The target is ornithine carbamoyltransferase from Nitrososphaerota.

Target sequence: MMKNLMTVSELDAKDISEMVRIARKFKNGKNGSLKKVKNKTLALIFQKPSTRTRLSFEIAMEQMGGNSIFLSESDLQISRGELIKDTARTLSEYVDIVAMRTYHNSDIQEFIDNSSIPVINALSNTNHPCQALSDIQTIIEKKKTLRNLKITWIGDSNNVLNDFLFAALKLGADFSIACPSKYSPNKGIIEVAKKIMRKNKSSLSISTDPMKAVIDSDVVVTDKIVSMGDKNKEGKKKAFLPKYRVTDKIMSKAKDDAIFMHCLPAVRGEEVSESVIDGKNSVIWQQVDNKLHMHKALIWSMLK

Starting minibinder sequence: SDPNSPSNNNAVDILLAIAGAAARKLRESGGLSPERRAQLAKILRRVLAFVQRYKRAGNKKAVEADKIVAAKLREFT

Nothing here rests on measurement; all structures and effects on binding are predicted.

Is the I14S variant predicted to weaken or strengthen the association of the binder with the target?

Result: It is predicted to weaken it greatly, and the starting design stays. I14, on the binder's first helix, rests against target L83, D86, T87 and T90. With serine there, the binder cannot be placed reliably on the target, probably because so small a side chain leaves this patch unfilled.

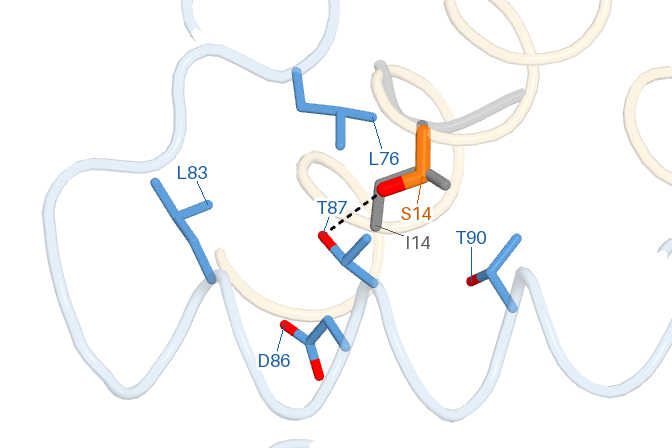
I14S beside target L76, L83, D86, T87 and T90, with the old side chain gray, the new one orange and target residues blue. In every panel, a dashed line is a polar contact in that particular model; a bond that most other predictions lack is treated as absent in the text.

What happens to predicted affinity when A11K is introduced into the binder?

Result: Predicted affinity rises, making this the best design so far. A11, on the first helix, has no lasting contact, whereas lysine reaches target D86, whose negative charge may suit it. Binder R36 also gains a hydrogen bond to target N67.

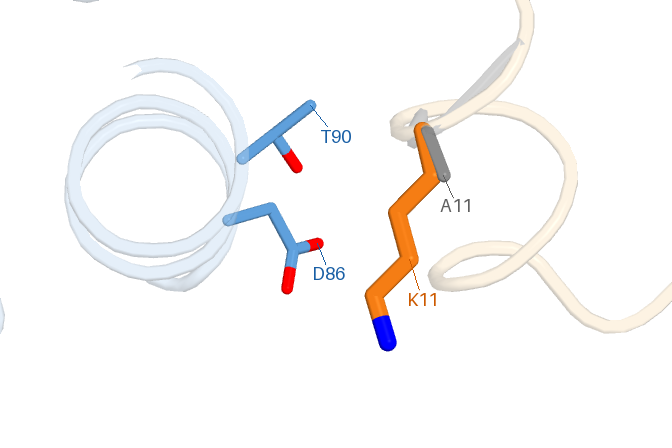
A11K with target D86 and T90.

Is the L40S variant expected to keep, gain or lose binding?

Result: It is expected to lose binding, so L40 stays. This second-helix leucine lies against target N67. Serine hydrogen-bonds to N67 instead, and binder Q39 gains contacts with target N39 and N67, but binder R36 loses its hydrogen bonds to N67. The new contacts apparently do not repay the lost ones.

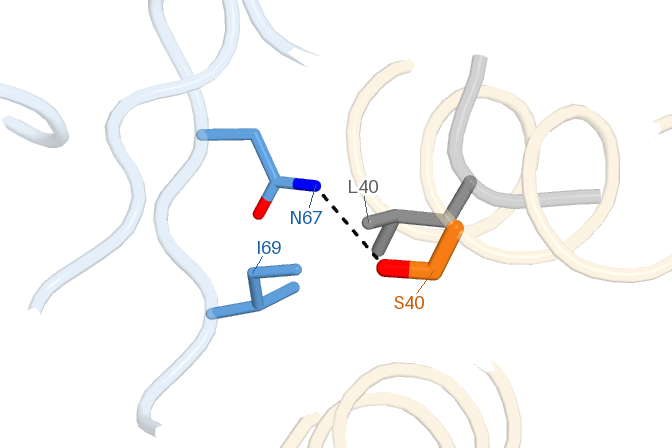
L40S with target N67 and I69.

So if I introduce I43V, does predicted binding go down?

Result: Yes, it drops in the prediction, and I43 is retained. From the second helix, isoleucine reaches target T41. Valine, a carbon shorter, loses that contact and only grazes target Y94. Reach seems to matter here, even though binder A17 picks up a contact with target D75.

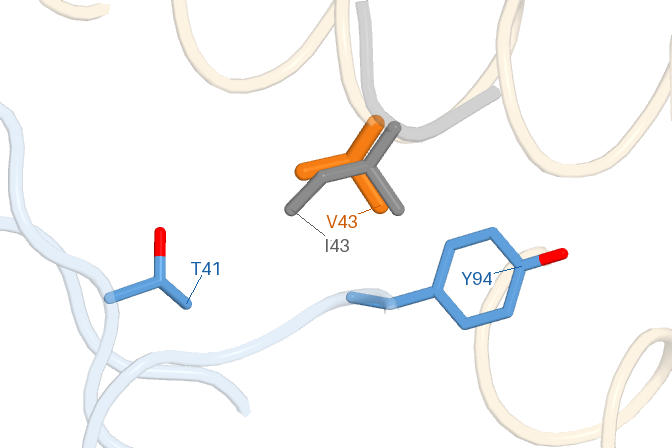
I43V with target T41 and Y94.

Good or bad for predicted binding: I14H+A21V+I43M+V47W?

Result: Very bad, as modelled, and none is kept. The original binder residues cover much of the site: I14 meets the target helix around T87, A21 meets target I69 and L71, I43 meets target T41, and V47 meets target Y94. The variant has no dependable bound arrangement. Crowding is plausible, but no single change can be blamed.

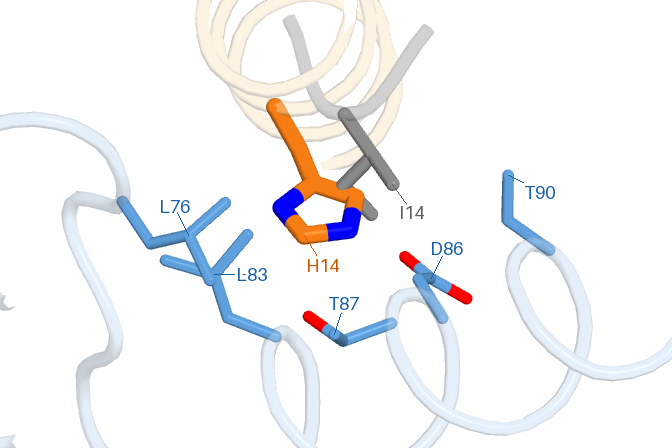
I14H with target L76, L83, D86, T87 and T90.

Does the S7T variant weaken or strengthen the modelled association?

Result: It does neither in the model, and S7 stays. This first-helix serine hydrogen-bonds to target D86, which threonine only brushes. That hydrogen bond appears to contribute little.

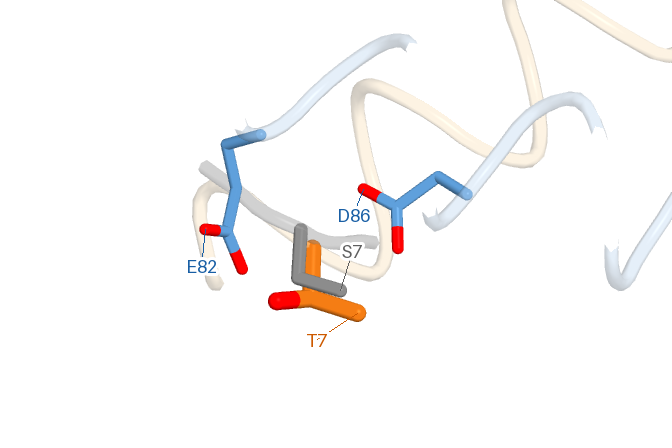
S7T with target E82 and D86.

What happens to computed affinity when L15Y is introduced?

Result: Computed affinity falls, so L15 remains. Both side chains reach from the first helix to target T90 and Y94, but with tyrosine present, binder I18 loses contact with Y94. The larger ring may disturb its neighbor's fit.

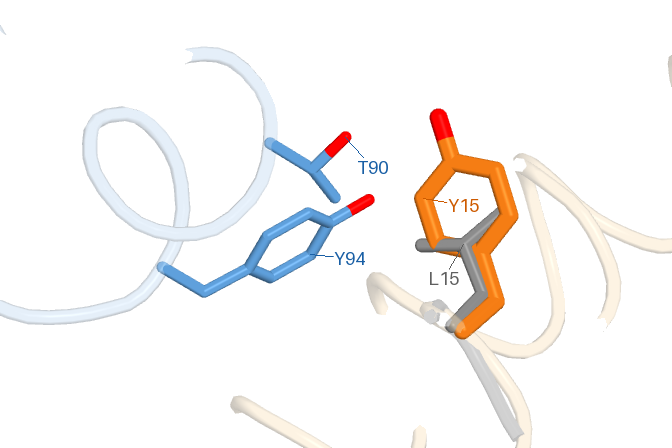
L15Y with target T90 and Y94.

Would you expect the S7R variant to keep, gain or lose binding?

Result: It is expected to keep about the same binding and is not adopted. Arginine replaces the hydrogen bond to target D86 with salt bridges to target E82 and D86, but sits near the positive target R89, which may offset the attraction. Binder A17 also meets target D75, and binder E35 pairs with target K38, without net benefit.

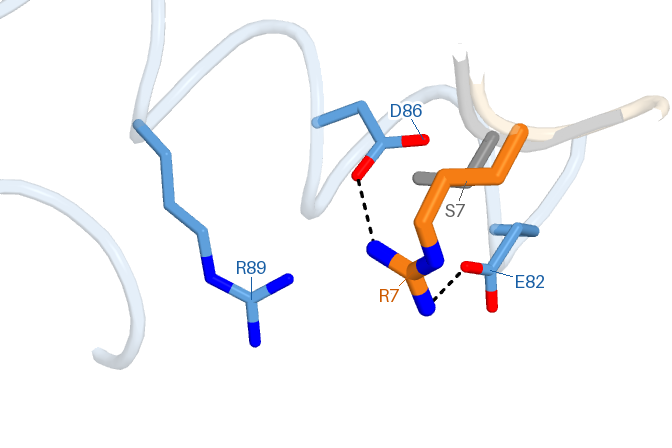
S7R with target E82, D86 and R89.

So if I introduce I18R+L40Y+I43W+R46F, does modelled binding go down?

Result: Yes, modelled binding drops sharply, and the set is discarded. Beforehand, binder I18 lies against target L91 and Y94, binder L40 and I43 meet target N67 and T41 respectively, and binder R46 engages target Y94 and the backbone of E93. Afterward, the binder's position is uncertain. A charge facing a hydrophobic patch could be responsible, as could the bulky rings; their effects are not separated.

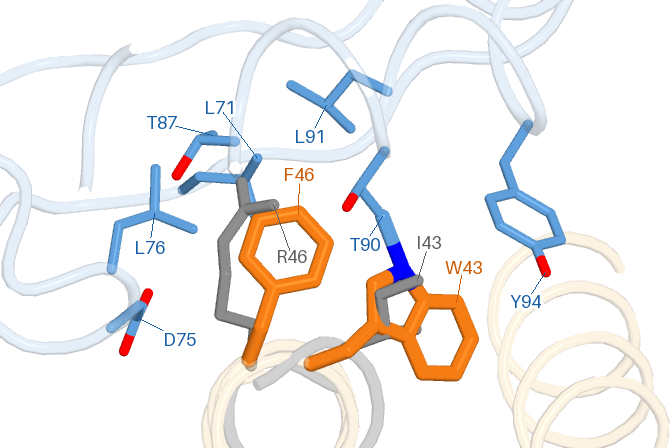
R46F and I43W, with the old binder laid onto the new pose, near target L71, D75, L76, T87, T90, L91 and Y94.

Good or bad for computed binding: A17N?

Result: Very bad, by prediction, so A17 stays. This first-helix alanine lightly touches target L71, D75 and L76. Asparagine presses against D75 and hydrogen-bonds to its backbone, while binder I14 loses contact with target L83. A larger, polar side chain may fit poorly here despite the added bond.

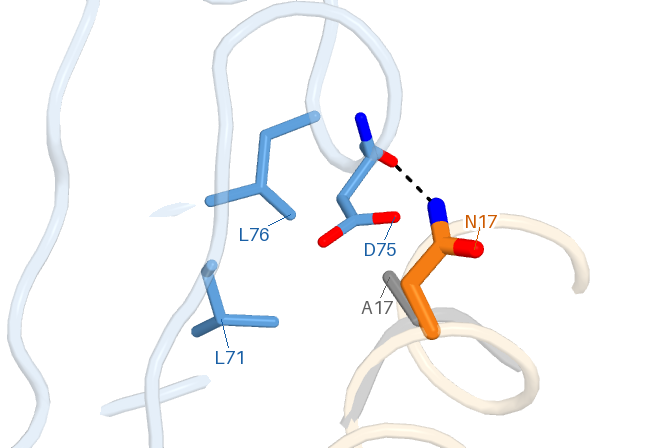
A17N with target L71, D75 and L76.

Does the F50K variant weaken or strengthen the predicted association?

Result: It is predicted to strengthen it greatly, and F50K joins A11K in the best design so far. F50, on the second helix, lies against target Y94, which lysine hardly touches. Binder R36 gains a contact with target G65. These contacts do not explain so large a gain.

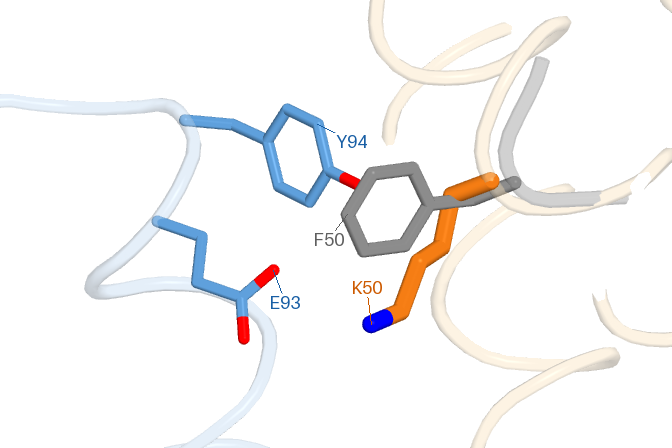
F50K with target E93 and Y94.

What happens to modelled affinity when Q39H is introduced into the binder?

Result: Modelled affinity holds steady, and the best design so far is unchanged. Binder Q39, on the second helix, rests against target N39. Histidine keeps that contact and adds hydrogen bonds to the N39 backbone and target T41, while binder R36 loses touch with target G65. Gains and losses may roughly cancel.

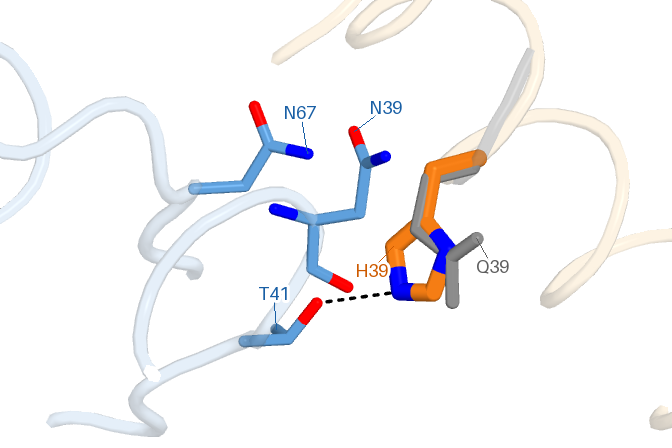
Q39H with target N39, T41 and N67.

Should the I14T variant be expected to keep, gain or lose binding?

Result: It is expected to keep about the same binding, and I14 stays. Isoleucine contacts target L76, L83, D86, T87 and T90. Threonine retains only T87 and T90 but hydrogen-bonds to T87, and binder N10 gains hydrogen bonds to T87 and the L83 backbone. Unlike serine, threonine branches as isoleucine does, which may preserve enough packing for these bonds to cover the difference.

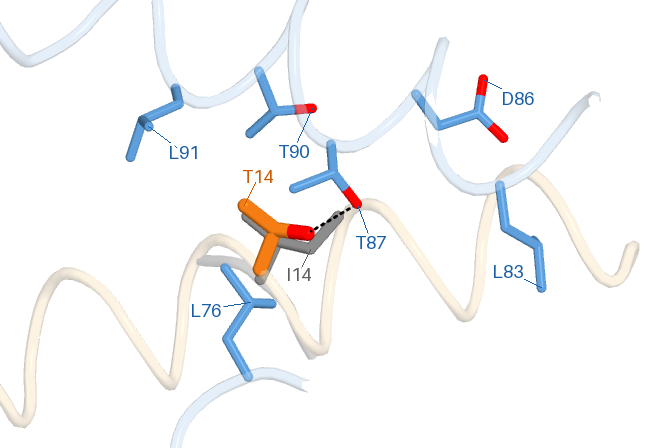
I14T with target L76, L83, D86, T87, T90 and L91.

Good or bad for predicted binding: N10Y+I14Q+Q39H+K50Y?

Result: Very bad, as computed, and the variant is dropped. Binder N10, on the first helix, touches target L83 and hydrogen-bonds to target D86, whereas tyrosine merely skims target Q77. Binder Q14 trades isoleucine's packing for a hydrogen bond to target T87, and binder K11, L15 and A17 lose contacts too. On the second helix, H39 still meets target N39 and Y50 settles against target Y94. The first helix seems to loosen, and losing K50 may also cost, but the causes cannot be separated.

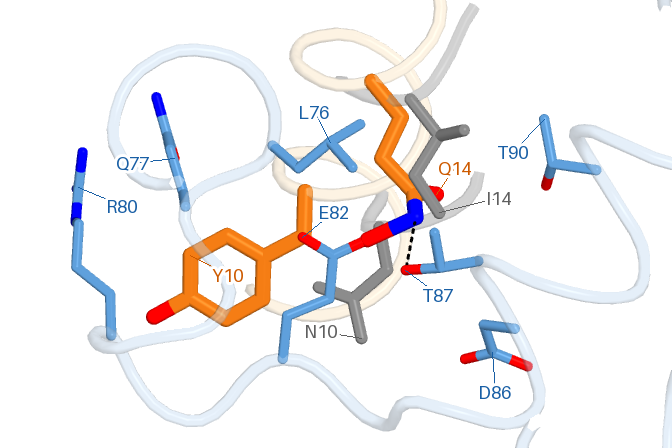
I14Q and N10Y with target L76, Q77, R80, E82, D86, T87 and T90.

Does the A21I variant weaken or strengthen the computed association?

Result: It is predicted to weaken it greatly, so A21 remains. Isoleucine keeps this first-helix position's contacts with target I69 and L71 and adds D75. However, binder I14 parts from target L83, binder I18 parts from target Y94, and binder R24 loses its hydrogen bond to the backbone of target F70. The extra bulk probably shifts the helix, outweighing a new hydrogen bond from binder K25 to the target S68 backbone and a salt bridge from binder K50 to target E93.

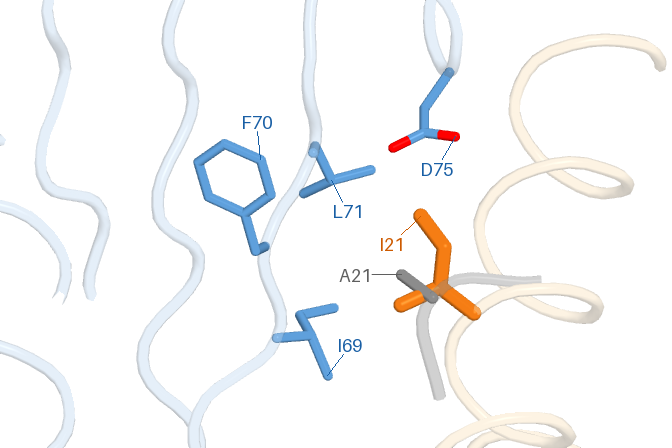
A21I with target I69, F70, L71 and D75.

What happens to predicted affinity when A22I+S29P+Q39H+A41I is introduced?

Result: Predicted affinity rises, and the whole set is kept. On the first helix, I22 sits against target I69, which alanine scarcely reaches. Binder H39 adds a hydrogen bond to the backbone of target N39. Binder positions 29, in a loop, and 41, on the second helix, have no lasting target contact before or after. Target Y94 gains contact with binder I43 and loses it with binder I18. Q39H alone is neutral, so the other changes probably matter, but none can be credited individually.

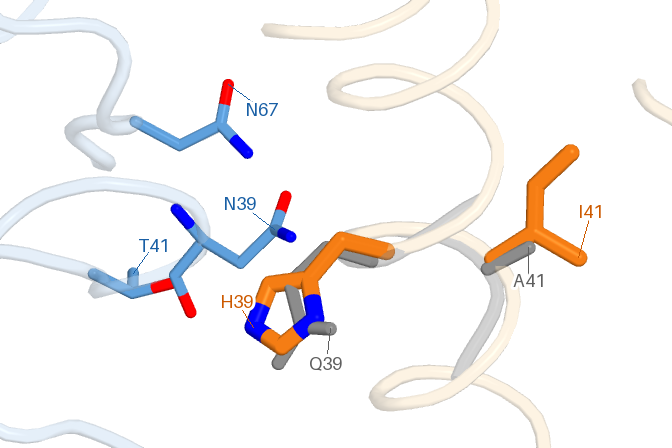
Q39H and A41I with target N39, T41 and N67.

The best design overall carries A11K+A22I+S29P+Q39H+A41I+F50K. It is predicted to bind far better than the starting design, and its interface is modelled with confidence.

Final sequence: SDPNSPSNNNKVDILLAIAGAIARKLREPGGLSPERRAHLIKILRRVLAKVQRYKRAGNKKAVEADKIVAAKLREFT

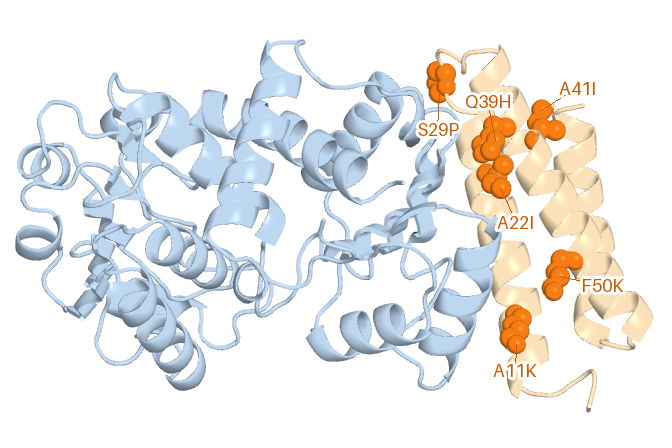
The whole final complex, with the target pale blue, the binder pale orange and side chains that differ from the start as orange spheres.

The predictions favor a first helix that lays hydrophobic side chains along the target: binder I14 against target L76, T87 and T90, L15 against target T90 and Y94, I18 against target L91, and I22 against target I69. Binder position 14 accepts isoleucine or threonine, while positions 17 and 21 do best as alanine among the residues tried. Polar contacts flank this strip, with binder N10 and the beneficial K11 at target D86, and binder R24 at target F70 and D75. Binder position 7 is tolerant.

On the second helix, the predictions favor leucine at 40 beside target N67, isoleucine at 43 and, strongly, lysine over phenylalanine at 50. In the final model, binder I43, R46 and V47 gather around target Y94, while binder E35 and R36 form salt bridges with target K38 and E62 respectively.

The predictions disfavor serine at binder positions 14 and 40, valine at 43, tyrosine at 15, added bulk at 17 or 21, and several large replacements across the hydrophobic face at once. An added hydrogen bond or salt bridge does not by itself promise better predicted binding, especially when neighboring packing is lost.